# Substitutions in a minibinder for a Bacteroidales ricin B lectin domain-containing protein

Target sequence: MDKSKVNFSKPMLIQSVAFKDVFLRMDGKGISTTCGAGAGKVNCQRSMAPTGAFKVQKQTDGTFTIESSKYPGVFLRMDGNGIHAFAGSGSGRVNCQFGASAWERFKLHEQSDGSYTIESAAFPNVFLRMDGNNPSRKEEDFGTVNCQYGAGAYEKFYLQNMPEIQNVKDMFNKITK

Starting minibinder: MEVYWNKKTKEARVYTENGLRIVVILTYEQVEKILKELAEEKNLELIIKKYSDGSALFILKKK

Predicted starting complex, target first:
């Protein structure tokens, strides 16, 4: 069931299924070395912008890493330690790490509707969760990204490639109306 | 629609009534060309405000 036109060789946006026009955002500014507990900030944004562009790269063991296109060497990190049950507002911690180790590896599960769930490889059944319920703040600083045990509506994402420069006029045209 | 172009970063930040929607790297000339074409196609007025630092604000509005 392939409804996706995603090319994993090119940067992509990771868009919430549950929250229209809400995208994963990574702020990895200043991160150039490994930090024990991770660093940076992962939240939401409503724009198709470089802070939401990721290189999603399949590893030889079948897992994926999710690297910021804007901040080379900075990877999505999920700390799902202690998470064994559903929590209404989510739990755990999602941030950044320079370099990719166990907590920066994910299993991508394509769903029948063409969306994906993103499971921690290190913490089985712990999924990336995005809550965009507070979208009225600044575009680059809203929402909550954390973890959830099991995958529901807030744990589903559309993967789509960043628009290419030759299509920028079409992007502008679409949002004009 | 408004597009703020930043000379230092070459970022074109595209705003609608719902806030910032697109951030893309373009030259001034690329932004100008795209918006002039859109203005003609949609019969809109294009207003360009240039700032002293070389940045610019492009505004598309109804005539």
């Amino acid at each position: 069931m392939d409804k996706s036109k995603v090319n994993f060789s090119k940067p992509m946006l990771i868009q919430s299924v549950a929250f229209k026009d809400v995208f994963l955002r990574m702020d990895g500014k200043g991160i150039s070395t490994t930090c024990g507990a991770g660093a940076g900030k992962v939240n939401c944004q409503r724009s198709m912008a470089p802070t939401g562009a990721f290189k999603v790269q399949k590893q030889t063991d079948g897992t994926f890493t999710i690297e910021s296109s804007k901040y080379p060497g900075v990877f999505l990190r999920m700390d799902g330690n202690g998470i064994h049950a559903f929590a209404g507002s989510g739990s755990g911690r999602v941030n950044c790490q320079f370099g990719a180790s166990a907590w920066e590896r994910f299993k991508l599960h394509e769903q029948s509707d063409g969306s994906y769930t993103i499971e921690s490889a290190a913490f089985p059944n712990v999924f990336l969760r995005m809550d965009g319920n507070n979208p009225s703040r600044k575009e680059e600083d809203f929402g909550t990204v954390n973890c959830q045990y099991g995958a529901g509506a807030y744990e589903k994402f559309y993967l789509q490639n960043m628009p290419e420069i030759q299509n920028v006029k079409d992007m502008f045209n679409k949002i004009t109306k | 629609m408004e597009v703020y172009w930043n000379k230092k970063t070459k970022e074109a930040r595209v705003y609608t009534e719902n806030g910032l929607r697109i951030v893309v790297i373009l030259t001034y000339e690329q932004v100008e060309k795209i918006l002039k074409e859109l203005a003609e196609e949609k019969n809109l007025e294009l207003i360009i405000k240039k700032y002293s630092d070389g940045s610019a604000l492009f505004i598309l509005k109804k005539k």

All structures and binding effects here are computed, not measured.

## Step 1: E41->R/K42->E

What does E41->R/K42->E do to predicted binding?

Result: It weakens it. The pair reverses neighboring charges on the binder's first helix. Neither version docks convincingly, so contacts cannot explain the drop. The starting design remains the parent, on which the next substitutions are made.

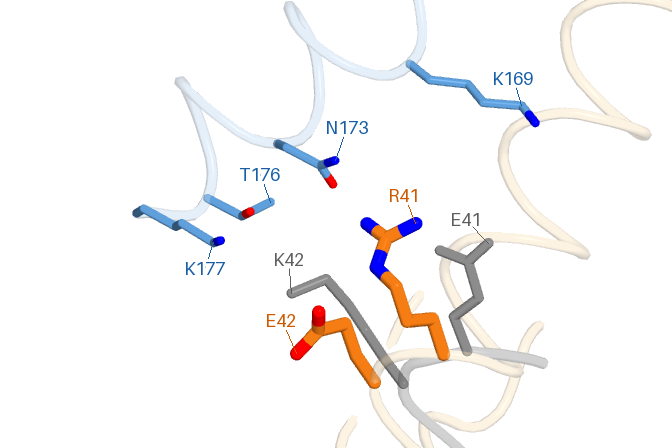
E41->R/K42->E near target K169, N173, T176 and K177, with old side chains gray, new ones orange and target residues blue. The close-ups each come from a single predicted structure, whose polar contacts are dashed; only those that persist from model to model count as bonds in the text.

## Step 2: L38->F

True or false: L38->F makes this a weaker predicted binder.

Result: False; predicted binding barely shifts. The new ring on the first helix rests against target K169, F172 and N173, where the leucine had no reliable placement. This brings no clear advantage, and leucine stays.

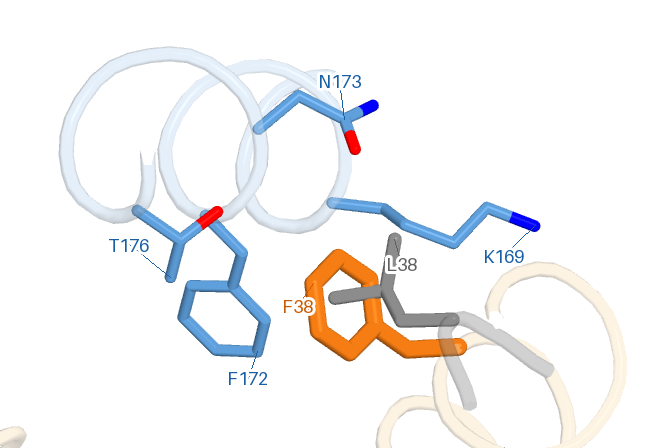
L38->F with target K169, F172, N173 and T176.

## Step 3: L20->T

Would L20->T hurt the binder's modelled grip?

Result: Yes, it is predicted to weaken binding. Threonine puts a smaller, more polar side chain on the third strand. With both poses uncertain, the cause is unclear, and the substitution is dropped.

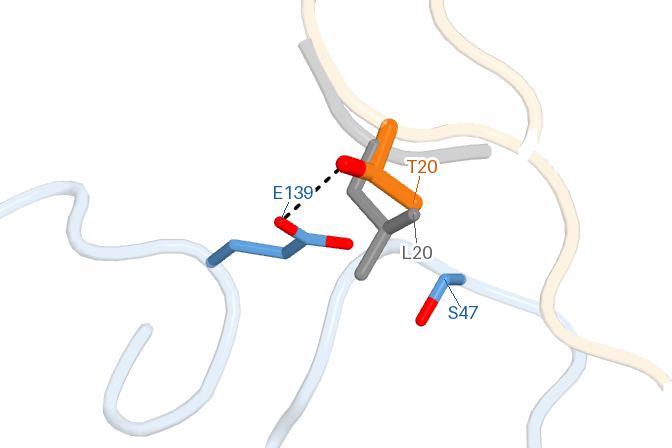
L20->T with target S47 and E139.

## Step 4: V24->F

Could you tell me whether V24->F improves predicted affinity?

Result: Yes, it improves, and this becomes the parent. The complex now has a credible pose, with this third-strand phenylalanine against target P163, V168, M171 and F172. The ring probably anchors the binder in a hydrophobic patch that valine was too short to fill.

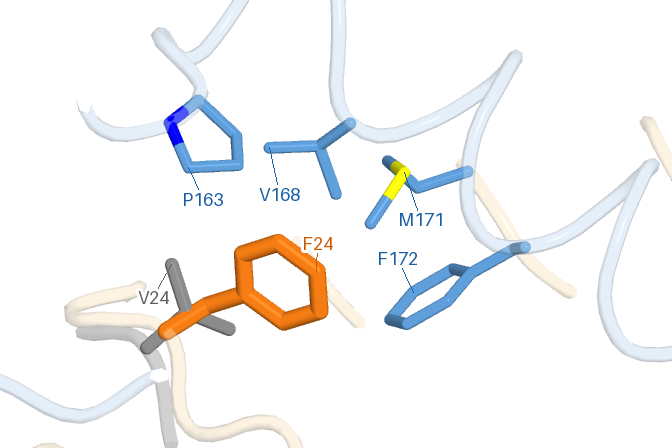
V24->F with target P163, V168, M171 and F172.

## Step 5: R21->L

Does R21->L strengthen predicted binding?

Result: No, it gets weaker. On the third strand, arginine touches target S47, forms a salt bridge with E139 and hydrogen-bonds to M48, backbone to backbone. With leucine, the pose becomes uncertain. The salt bridge may help hold this particular parent in place, and the substitution is rejected.

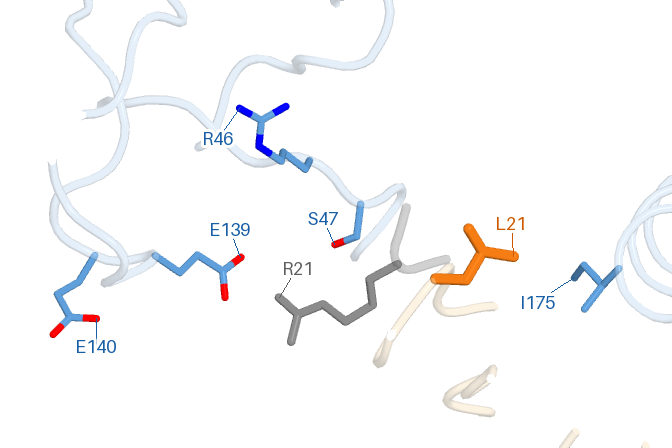
R21->L with target R46, S47, E139, E140 and I175.

## Step 6: T16->D/R21->L/V23->I

What happens to predicted binding with T16->D/R21->L/V23->I?

Result: It strengthens, and all three carry forward. Binder L21 lacks the salt bridge but keeps target S47 and the backbone bond to M48. Binder I23, like valine, bonds to the M48 backbone and touches A49 and P50. On the second strand, D16 retains threonine's contact with target I175.

Elsewhere, binder N18 loses its hydrogen bond to target R46, and binder I22 loosens from M48 and M171. The contacts do not explain the gain. Since R21->L hurts alone, its companions apparently compensate.

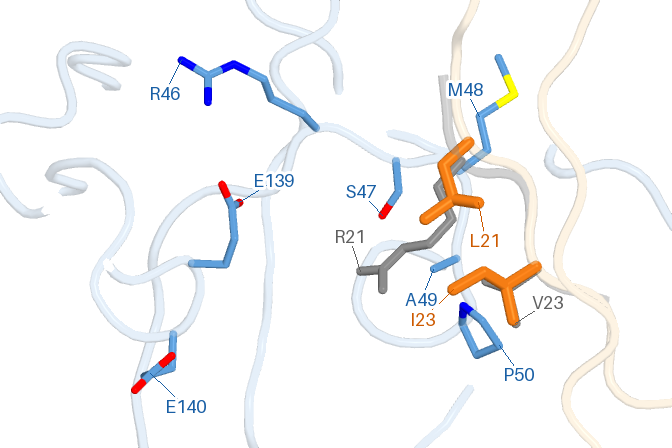
R21->L and V23->I with target R46, S47, M48, A49, P50, E139 and E140.

## Step 7: V14->F/I22->V

True or false: V14->F/I22->V weakens predicted binding.

Result: False, it becomes stronger, giving a new parent. On the second strand, V14 reached only target I175, whereas F14 also meets M171 and F172. On the third, V22 settles against target M171, which isoleucine only grazed. Binder L21 gains target E139, while binder D16, F24 and M-terminal-side loop residue L26 lose I175, F172 and V168, respectively. A large ring beside a trimmed neighbor may fit the target's helix better, though neither can take sole credit.

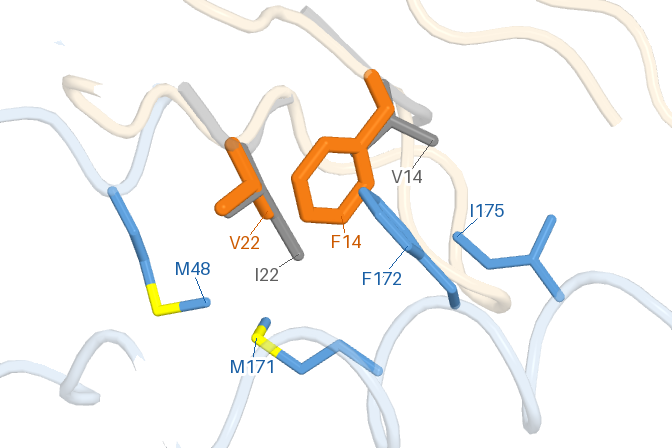
V14->F/I22->V with target M48, M171, F172 and I175.

## Step 8: K42->H

Would K42->H hurt the modelled grip?

Result: Yes, the prediction is weaker binding, so lysine stays. Both side chains hydrogen-bond to target N173, but the shorter histidine misses T176. That loss may matter in this parent, even though binder L38 picks up target K169.

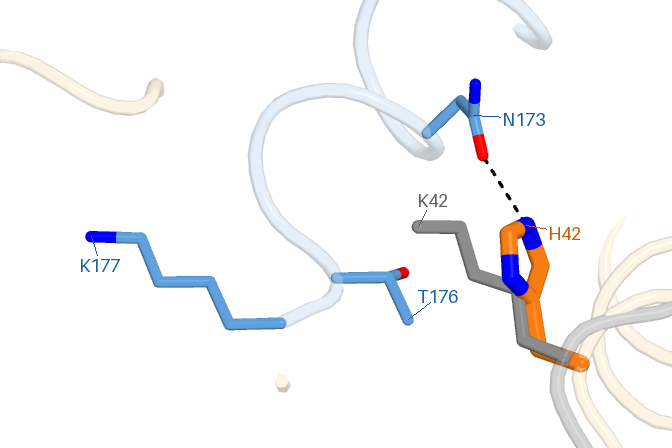
K42->H with target N173, T176 and K177.

## Step 9: F14->M

Can you say whether F14->M improves predicted affinity?

Result: No, it drops sharply, and the parent stands. Methionine still reaches target M171 and F172 but loses I175, and binder L20 slips away from target R46 and S47. A flexible chain seems a poor replacement for a broad, rigid ring spanning this helical surface.

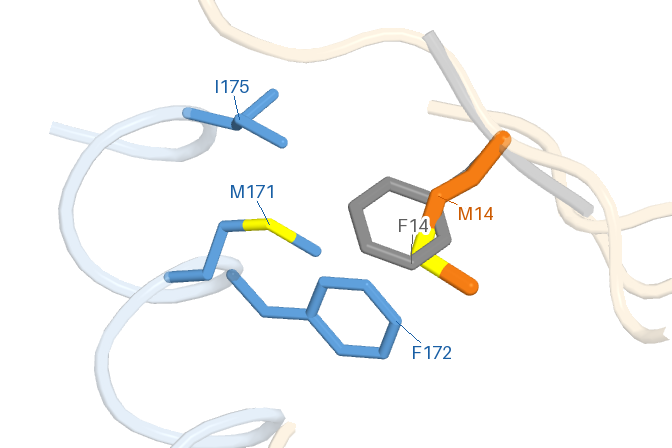
F14->M with target M171, F172 and I175.

## Step 10: E17->M/E40->K/K42->H

Does E17->M/E40->K/K42->H strengthen predicted binding?

Result: No, it gets much weaker, and the set is discarded. In a binder loop, M17 keeps target K174 and adds I175, but gives up a negative charge beside that lysine. Helix position 40 has no lasting target contact either way. H42 keeps its bond to target N173 and trades T176 for K177, while binder L38 gains K169. Removing acids near a lysine-rich target helix may be costly, but K42->H already hurts alone.

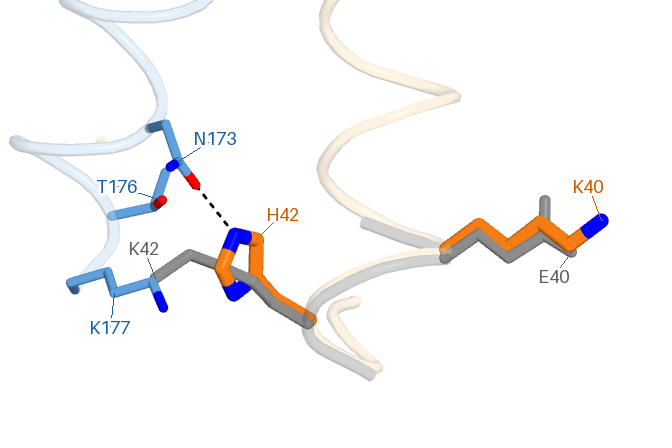
E40->K and K42->H with target N173, T176 and K177.

## Step 11: Y15->F/I25->F/L35->R

What does Y15->F/I25->F/L35->R do to predicted binding?

Result: It weakens it greatly, so none is kept. Without its hydroxyl, second-strand residue 15 loses a hydrogen bond to target E139 and merely brushes I175. Third-strand F25 touches target P50, as isoleucine did. On the helix, R35 still meets target F172, but brings charge to a hydrophobic surface. Binder M1 and L21 lose target I175 and E139, respectively, while L38 gains K169. The lost bond and the added charge are both plausible culprits.

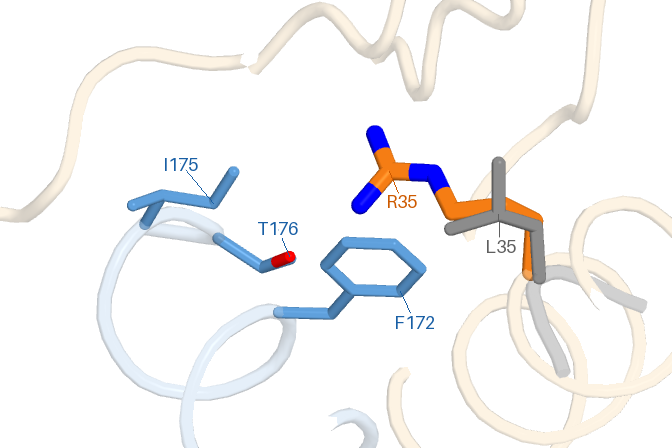
L35->R with target F172, I175 and T176.

## Step 12: L26->M/K42->S/L60->V

True or false: L26->M/K42->S/L60->V makes a weaker predicted binder.

Result: False, it makes a stronger one, which becomes the parent. Loop residue M26 extends leucine's contact with target I165 to V168, and binder F24 gains I165. S42 gives up the N173 hydrogen bond and T176 contact, while fifth-strand V60 retreats to the fringe of target T176. Better hydrophobic packing may outweigh these losses, and lysine 42 is evidently dispensable in this combination.

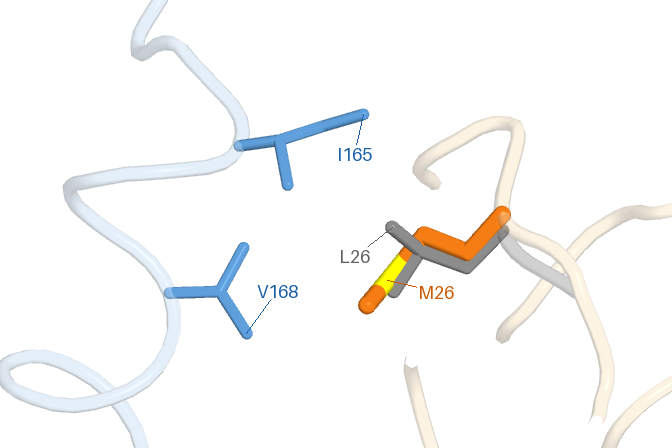
L26->M with target I165 and V168.

## Step 13: I25->P

Would I25->P hurt the modelled grip?

Result: Yes, predicted binding falls steeply, and isoleucine stays. It only skims target P50 and I165, yet with proline the binder has no dependable pose. Proline lacks a backbone NH and restricts the chain, so it probably distorts the strand that carries F24.

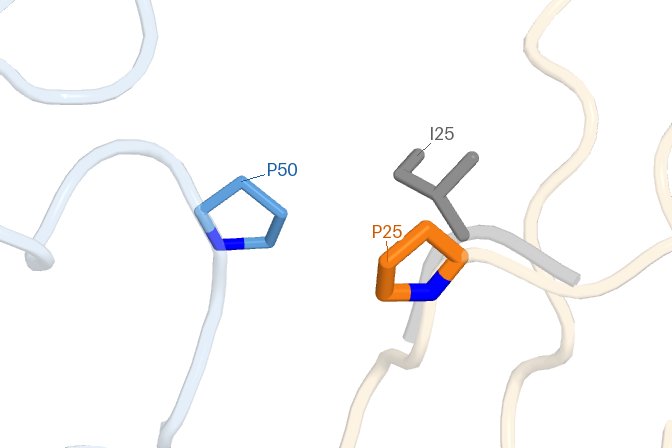
I25->P, overlaid on the parent's pose, with target P50.

## Step 14: L20->S

Could you tell me whether L20->S improves predicted affinity?

Result: No, it drops heavily, and the substitution is rejected. Leucine nestles among target D21, F23, R46, S47 and M48. Serine makes just a hydrogen bond to D21, and binder I34 loses target V168. Given the earlier decline with threonine, this site appears to need hydrophobic bulk.

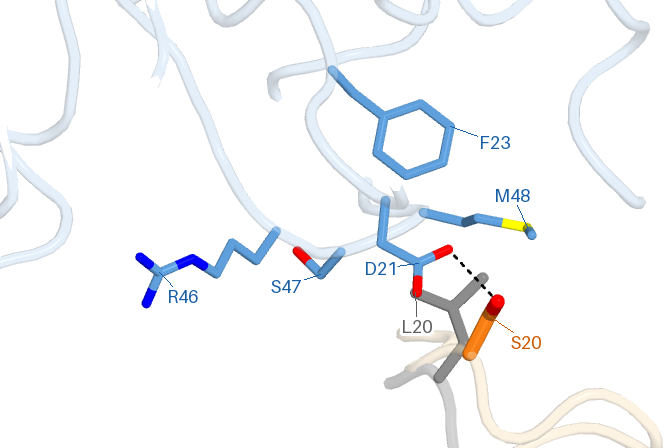
L20->S with target D21, F23, R46, S47 and M48.

## Step 15: V3->F/I25->V/E37->W

Does V3->F/I25->V/E37->W strengthen predicted binding?

Result: No, it gets far weaker, and the parent is retained. First-strand V3 had touched target F172, I25 had lightly met P50 and I165, and helical E37 had formed a salt bridge with K169. The variant cannot be placed reliably. Crowding at position 3 or the missing charge pair could be responsible, but the effects cannot be separated.

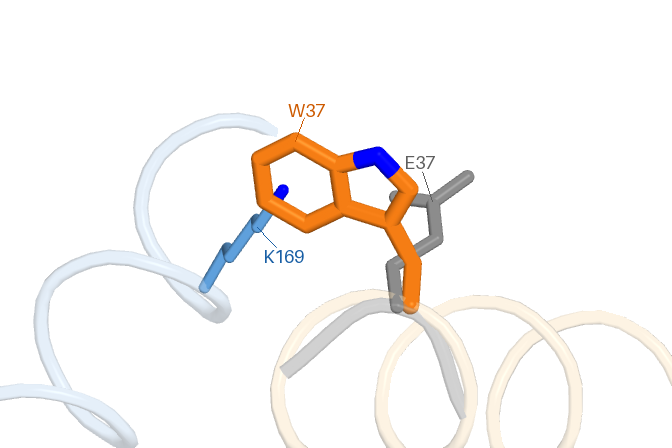
E37->W, overlaid on the parent's pose, with target K169.

## Step 16: E17->M/I47->E

What does E17->M/I47->E do to predicted binding?

Result: It weakens it, so both are dropped. Glutamate 17 lies against target K174, whereas methionine only glances off K174 and I175. Binder position 47, on the fourth strand, makes no persistent target contact in either form. Losing the acid beside K174 may hurt, as may a charge that unsettles the binder's sheet.

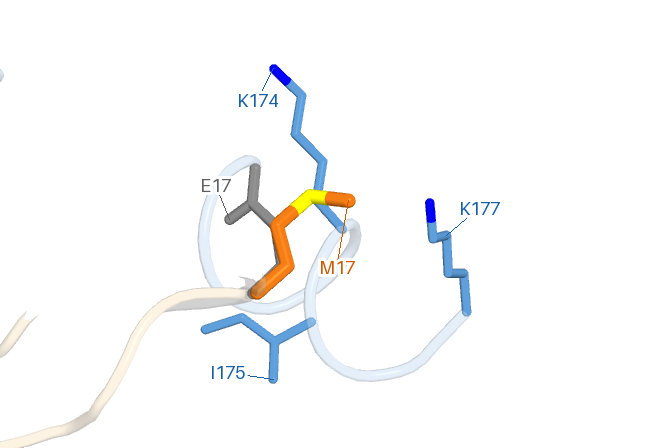
E17->M with target K174, I175 and K177.

## What the predictions favor

The best design comes from step 12 and is predicted to bind far better than the start, with a confidently modelled interface. It carries V14->F/T16->D/R21->L/I22->V/V23->I/V24->F/L26->M/K42->S/L60->V.

Final minibinder: MEVYWNKKTKEARFYDENGLLVIFIMTYEQVEKILKELAEESNLELIIKKYSDGSALFIVKKK

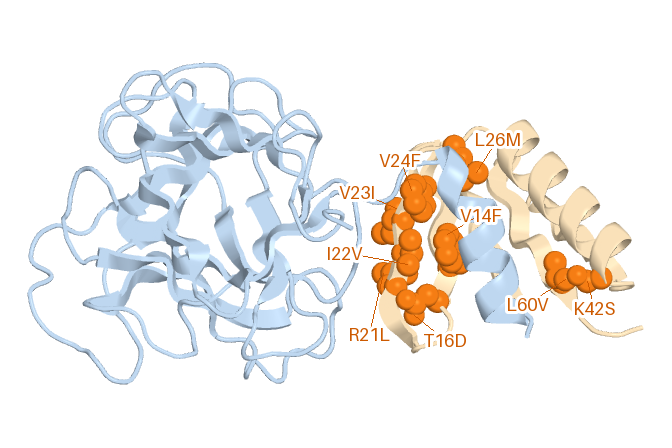
The final complex, target pale blue and binder pale orange, with side chains that differ from the start as orange spheres.

Above all, the predictions favor hydrophobic cover for the target's I165–T176 helix. Aromatic rings at binder positions 14 and 24 have the clearest support, with V22 and M26 nearby and M1, V3, I34, L35 and L38 gathered around target F172.

Along the target's R46–P50 loop, they favor leucine at binder position 20 and an intact strand whose residues 21 and 23 bond to the M48 backbone. At the rim, the best design keeps acids beside target lysines: E37 and E41 pair with K169, and E17 sits by K174.

The models argue against small polar residues at binder position 20, methionine at 14, proline at 25 and histidine at 42. Charge at 35 and loss of the rim acids also look risky, though these were tested only in combinations.